# Substitutions in a minibinder against a YCII-related protein

The starting binder covered a largely helical surface of a YCII-related domain-containing protein from Actinomycetes, where charged side chains surrounded a small nonpolar patch. All structures and outcomes described here were computed, and no statement about binding was tested by experiment.

Target: MRFNGRMTSPAAPGRPVFAVLYTYSDDVTTRDEVRLRHRAYLAELLERGLLLASGPWAGAEGKDDGALLVVTADDIDTAAALLDEDPFRQVGVVAGREIREWVQVMGPWAPSA

Starting binder, 66 residues: NNPEEVEELQEKFRIELLKKAIEKGFTLKEIISALELLREEFKKAKSLEEVKKAYKKIKEIAFSPN

Predicted starting complex, target first:
Amino acid sequence: MRFNGRMTSPAAPGRPVFAVLYTYSDDVTTRDEVRLRHRAYLAELLERGLLLASGPWAGAEGKDDGALLVVTADDIDTAAALLDEDPFRQVGVVAGREIREWVQVMGPWAPSA
Amino acid sequence: NNPEEVEELQEKFRIELLKKAIEKGFTLKEIISALELLREEFKKAKSLEEVKKAYKKIKEIAFSPN
Repeated sequence: MRFNGRMTSPAAPGRPVFAVLYTYSDDVTTRDEVRLRHRAYLAELLERGLLLASGPWAGAEGKDDGALLVVTADDIDTAAALLDEDPFRQVGVVAGREIREWVQVMGPWAPSA
Repeated sequence: NNPEEVEELQEKFRIELLKKAIEKGFTLKEIISALELLREEFKKAKSLEEVKKAYKKIKEIAFSPN
């Protein structure tokens, strides 16, 4: 099953996948100003096969808006380094960032063979 | 390919992007950011087809929901 062609490409076999949860600061003005650069950076990661999915929490209003990103990398430090280059991170609008290795047991992205 | 045709299409798309950003209520800083992203993509584009792909990419980045 696919969500959207290129964006649903599976991770490389054996390469770890990481779930990344962003919690945004309440500096909405800076976040809005940098949002397009952030989206452009994520689009580049998607084209390189390093980002598998991303998106903000649905229906959220208020100060603690955030996002889920799903990335692949050789290890957690490499995943963190990729995300350190995110324009949101660089301008300080990511108030919290959790990175956890994630194993898809069921679904279209799970490594099969 | 024909550099004049490539530049002409790029200019058309810059104007279209600007108009759409204004319609969507972008601030001046957001407009500048969108045009800078477009310029960066246009530096990579050497053909009319690559210019069209670059413009489509930037429209998705700038105007997709959320």

On the binder's second helix, L37 rested against target L36 and A40, while K29 formed a salt bridge with target E33, and E36 and E40 with target R37. On its third helix, I61 lay against target R39, A40 and A43, and K57 paired with target E47. Each step altered the working design, the best binder up to that point, and was compared with it.

## Step 1: E to Y at position 60, I to L at 61, A to I at 62

These substitutions gave a poorer predicted binder and were dropped. Binder E60 and I61 had both made backbone hydrogen bonds with target R39. The variant could not be placed reliably, leaving the cause unresolved.

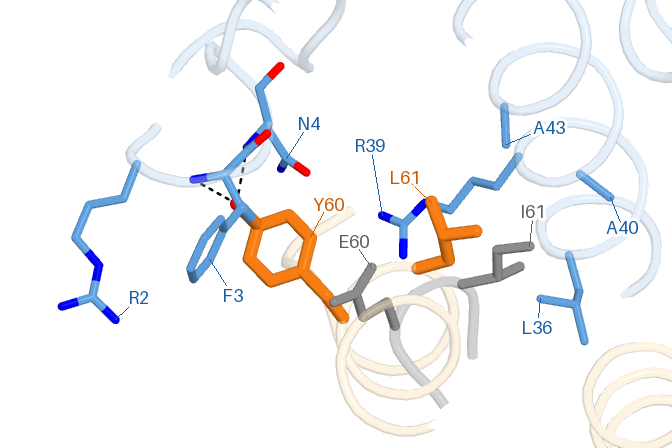
Binder I to L at 61 and E to Y at 60 near target F3, R39 and A43, with old side chains gray, new ones orange and target residues blue. These views use one predicted model apiece and draw its polar contacts as dashes; the description keeps to bonds found in a majority of the models.

## Step 2: Q to M at position 10, K to Y at 53, E to F at 60

Predicted affinity increased greatly, and this became the working design. Binder position 53 had lacked a stable contact, but Y53 packed against target M1, R2 and F3 and hydrogen-bonded to target E47. Binder F60 traded its backbone bond with target R39 for packing on target F3 and G5, and binder K57 also settled against that phenylalanine. With binder M10 away from the interface, the gain probably came from the two rings covering the target's N-terminal loop, though neither was tried alone.

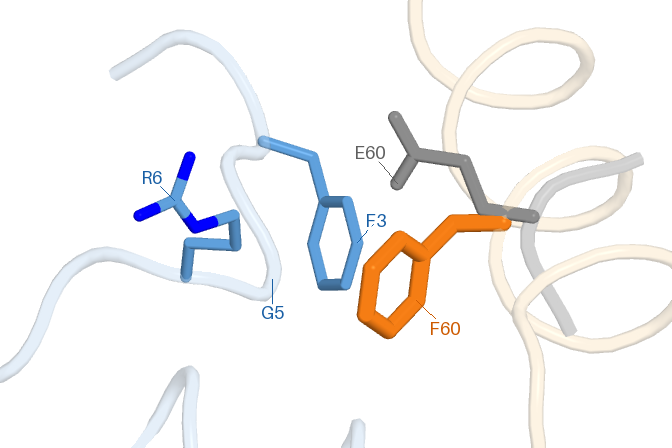
Binder E to F at 60 beside target F3, G5 and R6.

## Step 3: K to G at position 29, K to R at 56, I to H at 61

The variant ranked far lower, with no dependable binding position, and was discarded. Glycine could not preserve the salt bridge to target E33, and histidine brought polarity to the patch around target A40 and A43. Either may have contributed.

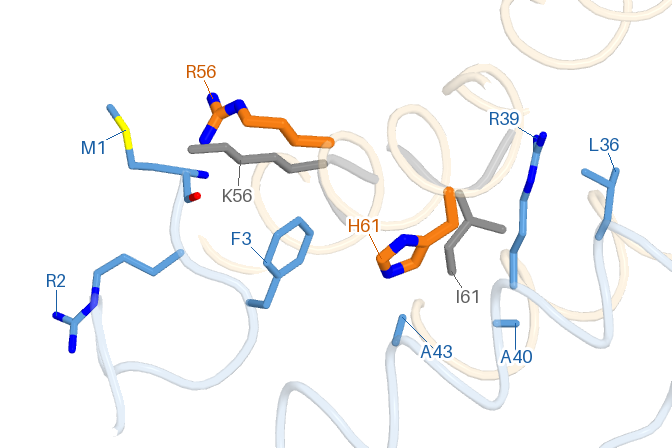
Binder I to H at 61 and K to R at 56 near target R2, R39 and A43.

## Step 4: L to I at position 37, E to D at 49, K to Q at 59, S to G at 64

The modelled interaction got stronger, and all four substitutions were carried forward. Binder I37 touched target L36, R37 and A40 as leucine had, G64 kept the backbone bond with target R39, and positions 49 and 59 stayed off the interface. Binder Y53 gained packing on target E47, and F60 a backbone bond with target R39. This suggested a subtle reseating, attributable to no single substitution.

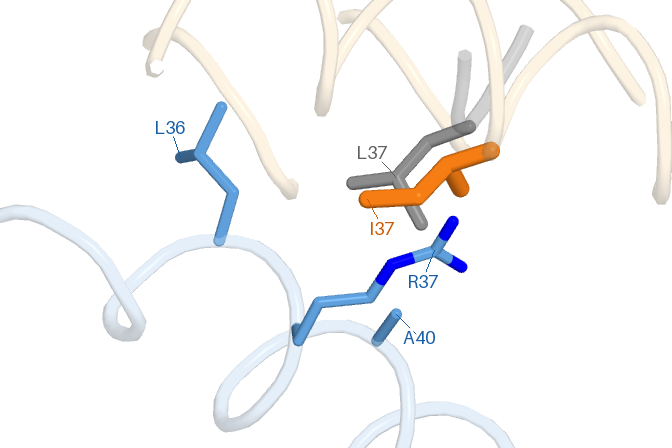
Binder L to I at 37 against target L36, R37 and A40.

## Step 5: K to F at position 57, F to Y at 60, P to W at 65

Predicted affinity decreased sharply, so the working design stood. Binder F57 and Y60 still touched target F3, but the salt bridge from position 57 to target E47 disappeared, as did the backbone bonds from 60 and 65 to target R39. Packing also thinned along the binder's second helix. Larger rings apparently could not compensate for these losses.

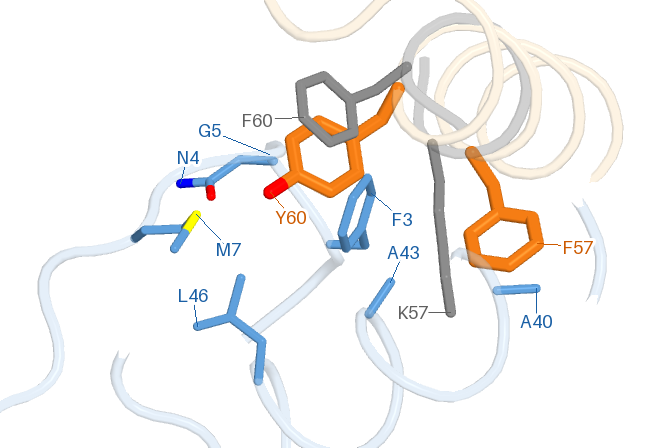
Binder K to F at 57 and F to Y at 60 near target F3, A40 and A43.

## Step 6: E to D at position 36, I to Y at 37, E to D at 40

This much poorer predicted binder was set aside, its placement uncertain. Aspartate at 36 may have been too short to reach target R37, and tyrosine too bulky for the space beside target L36 and A40.

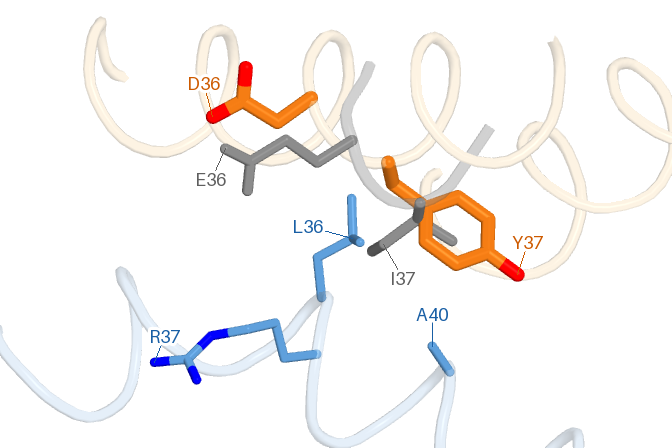
Binder I to Y at 37 and E to D at 36 near target L36, R37 and A40.

## Step 7: F to M at position 26, K to Y at 57, F to L at 60

The modelled interaction got much weaker, and the set was rejected. No trustworthy complex emerged, but the variant lacked both the charge that had paired with target E47 and a ring that had covered target F3.

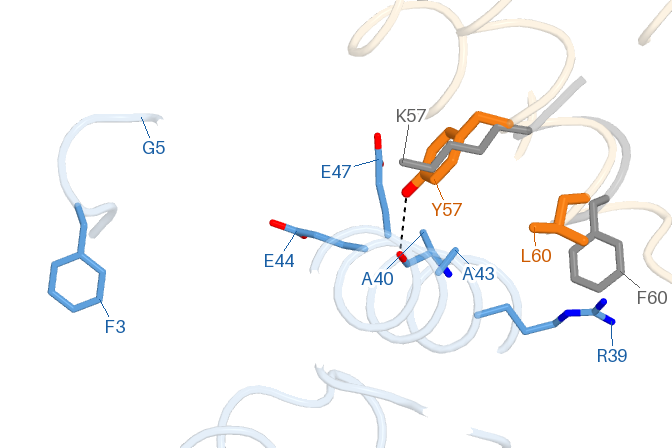
Binder K to Y at 57 and F to L at 60 near target F3, R39 and E47.

## Step 8: F to Q at position 26, E to L at 40, K to R at 56

The design ranked far lower, could not be positioned with confidence and was abandoned. The old contacts offered little explanation: binder F26 had only grazed the target, and E40 and K56 had no lasting partner at this stage.

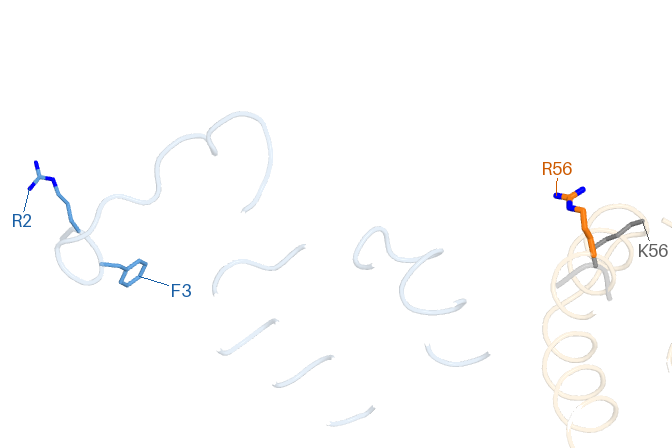
Binder K to R at 56 beside target R2 and F3.

## Step 9: E to Q at position 30, A to G at 34, K to G at 56, F to L at 60

A large decrease in predicted affinity ruled these out. Binder Q30 gained a hydrogen bond to the backbone of target D32, and F26 now packed on target L36. However, binder L60 lost the contact with target F3, and Y53 its packing on target E47. Losing the ring plausibly outweighed the gains, although the glycines could also have loosened the helices.

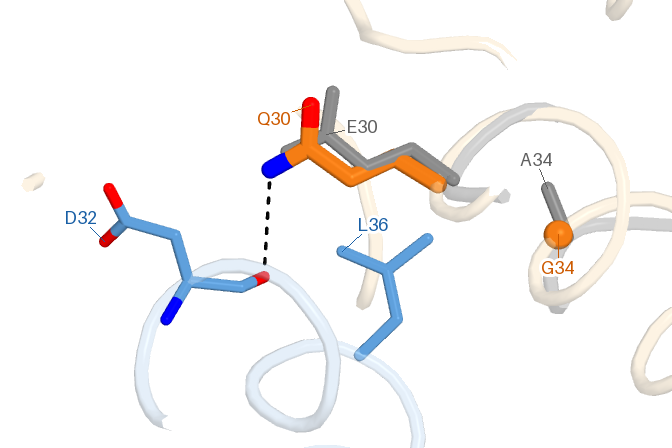
Binder E to Q at 30 and A to G at 34 near target D32 and L36.

## Step 10: E to D at position 30, K to A at 56, P to E at 65

Predicted affinity was essentially unchanged, and the working design was retained. Binder D30 and A56 only brushed the target. Binder positions 64 and 65 lost their bonds with target R39, while new contacts from the binder's C-terminal region to target N4 and R6 perhaps compensated.

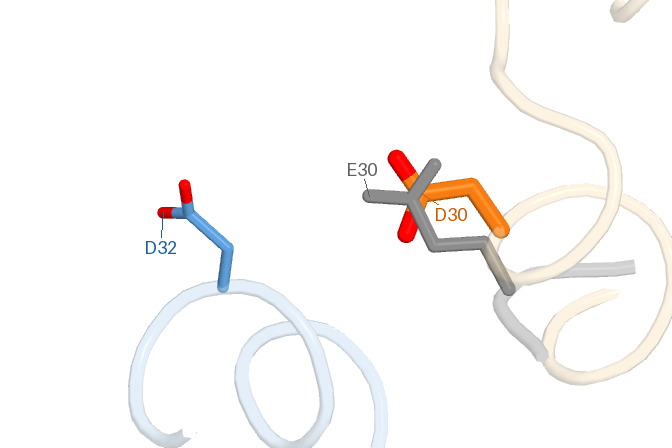
Binder E to D at 30 beside target D32.

## Step 11: K to Q at position 29, F to W at 60, I to M at 61

The result was a far poorer predicted binder, without a credible placement, and it was dropped. Glutamine removed the charge facing target E33, while the other substitutions reshaped two packing side chains, so the effects could not be separated.

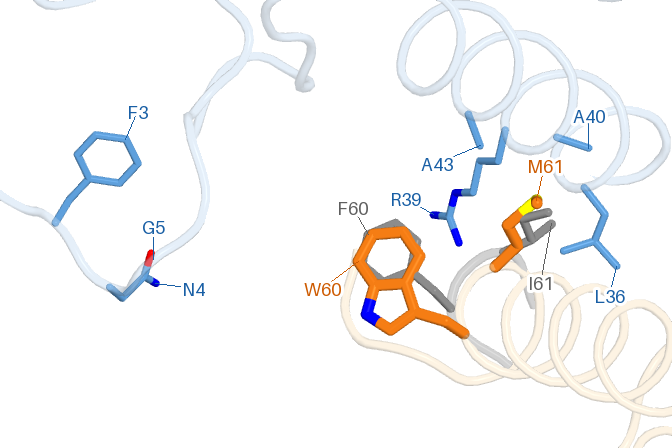
Binder I to M at 61 and F to W at 60 near target F3, R39 and A43.

## Step 12: K to E at position 29, I to F at 61, A to L at 62

This combination ranked much lower and was discarded. Its position on the target was uncertain, but glutamate would be expected to repel target E33, and the larger side chains may have crowded target L36 and R39.

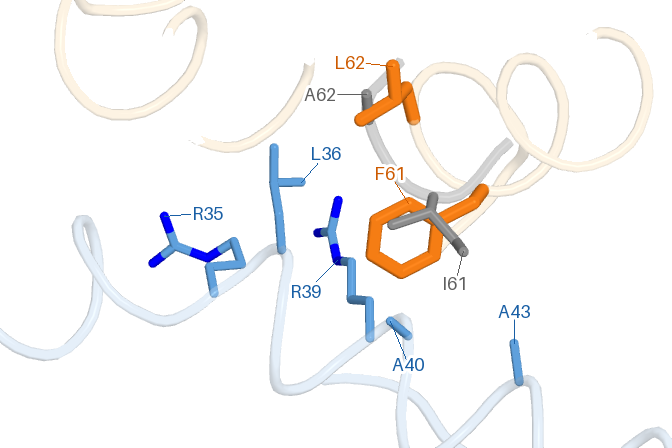
Binder I to F at 61 and A to L at 62 near target R35, L36 and R39.

## Step 13: A to V at position 34, I to V at 37, P to A at 65, N to D at 66

The modelled interaction weakened greatly, leaving no reliable complex, and nothing was kept. Valine at 37 may have underfilled the space beside target L36 and A40, and two added valines may have destabilized the helix. Binder N66, which had hydrogen-bonded to target R35, was also replaced.

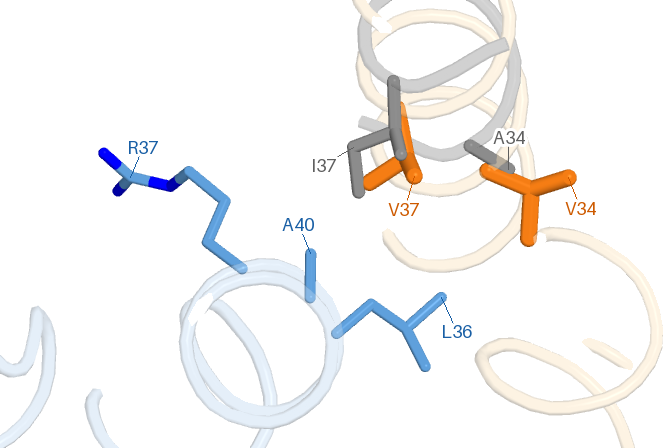
Binder I to V at 37 and A to V at 34 near target L36, R37 and A40.

## Step 14: L to E at position 18, S to T at 33, K to G at 56

Predicted affinity increased, making this the working design. Binder S33 had packed only on target L36, whereas threonine, one methyl group larger, also reached target R37. Binder E18 made no stable contact, and G56 merely skimmed target F3. Removing the lysine may have eased repulsion from target R2, although losing it had brought no net gain in steps 9 and 10.

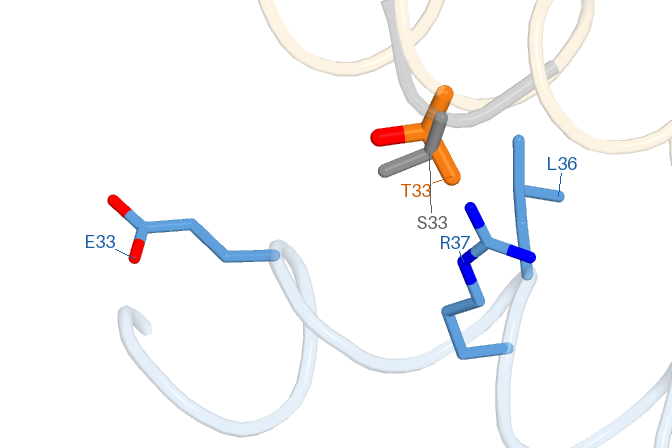
Binder S to T at 33 near target E33, L36 and R37.

## Step 15: F to H at position 26, K to L at 29, E to R at 40, Y to E at 53

The variant ranked far lower and was rejected, with no convincing placement. It removed the partner of target E33 and the ring on the target's N-terminal loop. It also probably set like charges against target E47 and against target R37, with which binder E40 had again been paired.

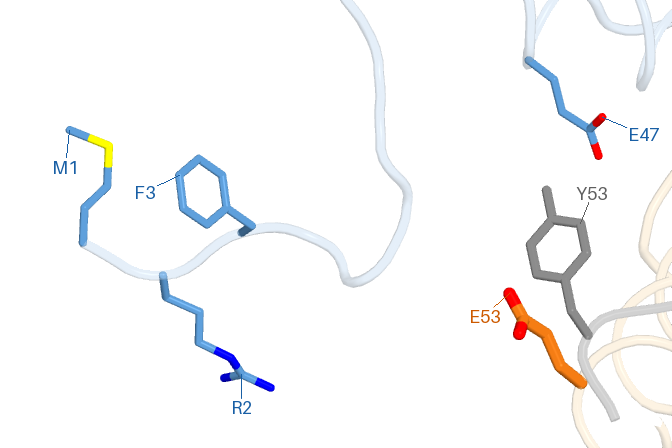
Binder Y to E at 53 near target M1, R2, F3 and E47.

## Step 16: E to K at position 36, E to S at 40, N to K at 66

Predicted affinity fell steeply, and the working design stood. Both salt bridges to target R37 vanished, and binder T33 and I37 stopped packing against it, while position 66 remained marginal. The glutamates had probably held the arginine where its neighbours could pack on it.

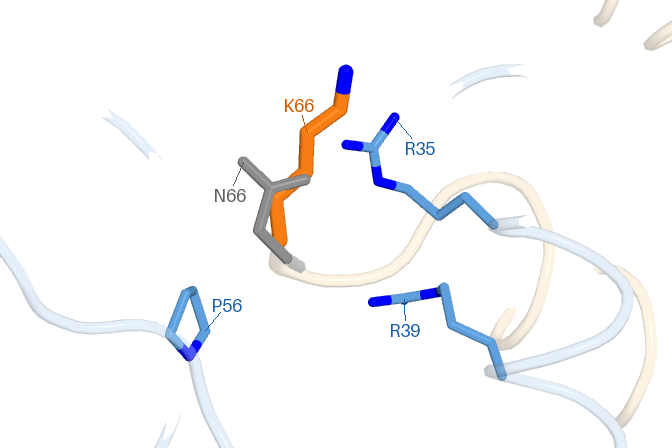
Binder N to K at 66 near target R35, R39 and P56.

## Step 17: E to F at position 30, T to L at 33, A to I at 34, K to Y at 57

The modelled interaction got far weaker, and the variant, which could not be placed reliably, was dropped. Tyrosine could not form the salt bridge to target E47, and three bulkier nonpolar residues may have crowded target L36.

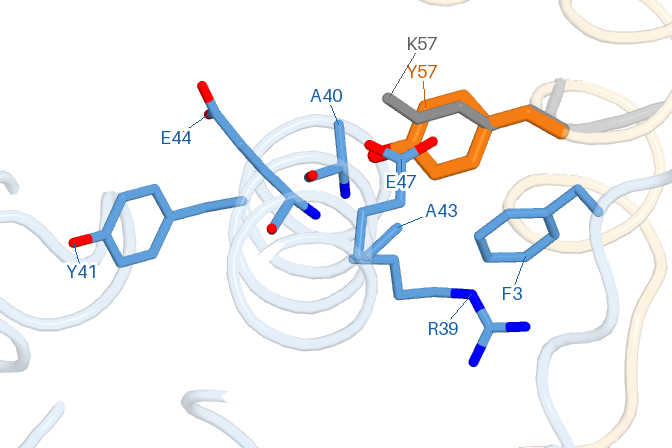
Binder K to Y at 57 near target F3 and E47, with the variant laid onto the earlier design's pose.

## The final design

The best design combined the substitutions of steps 2, 4 and 14. It ranked far above the start, with a confidently predicted interface.

Final binder: NNPEEVEELMEKFRIELEKKAIEKGFTLKEIITALEILREEFKKAKSLDEVKYAYGKIQFIAFGPN

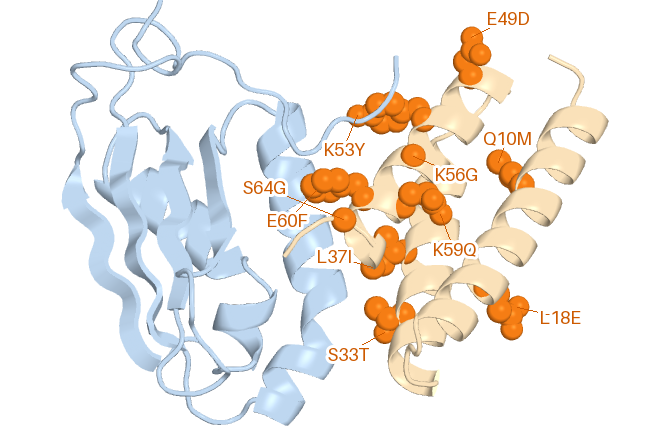
The final complex, with the target pale blue, the binder pale orange and side chains differing from the start as orange spheres.

## What the predictions favored

The predictions favored aromatic binder residues, Y53 and F60, on the target's N-terminal loop around F3. Beside them, compact branched side chains, T33, I37 and I61, covered the helical patch of target L36, R37, A40 and A43. Complementary charges framed this packing: binder K29 against target E33, K57 against target E47, and E36 and E40 against target R37. Backbone groups near the binder's C terminus engaged target R39.

The changes to avoid were removing or reversing those charges, replacing either ring, and adding bulk at binder positions 37 or 61. Because substitutions always came in groups, these preferences remained inferences from whole designs.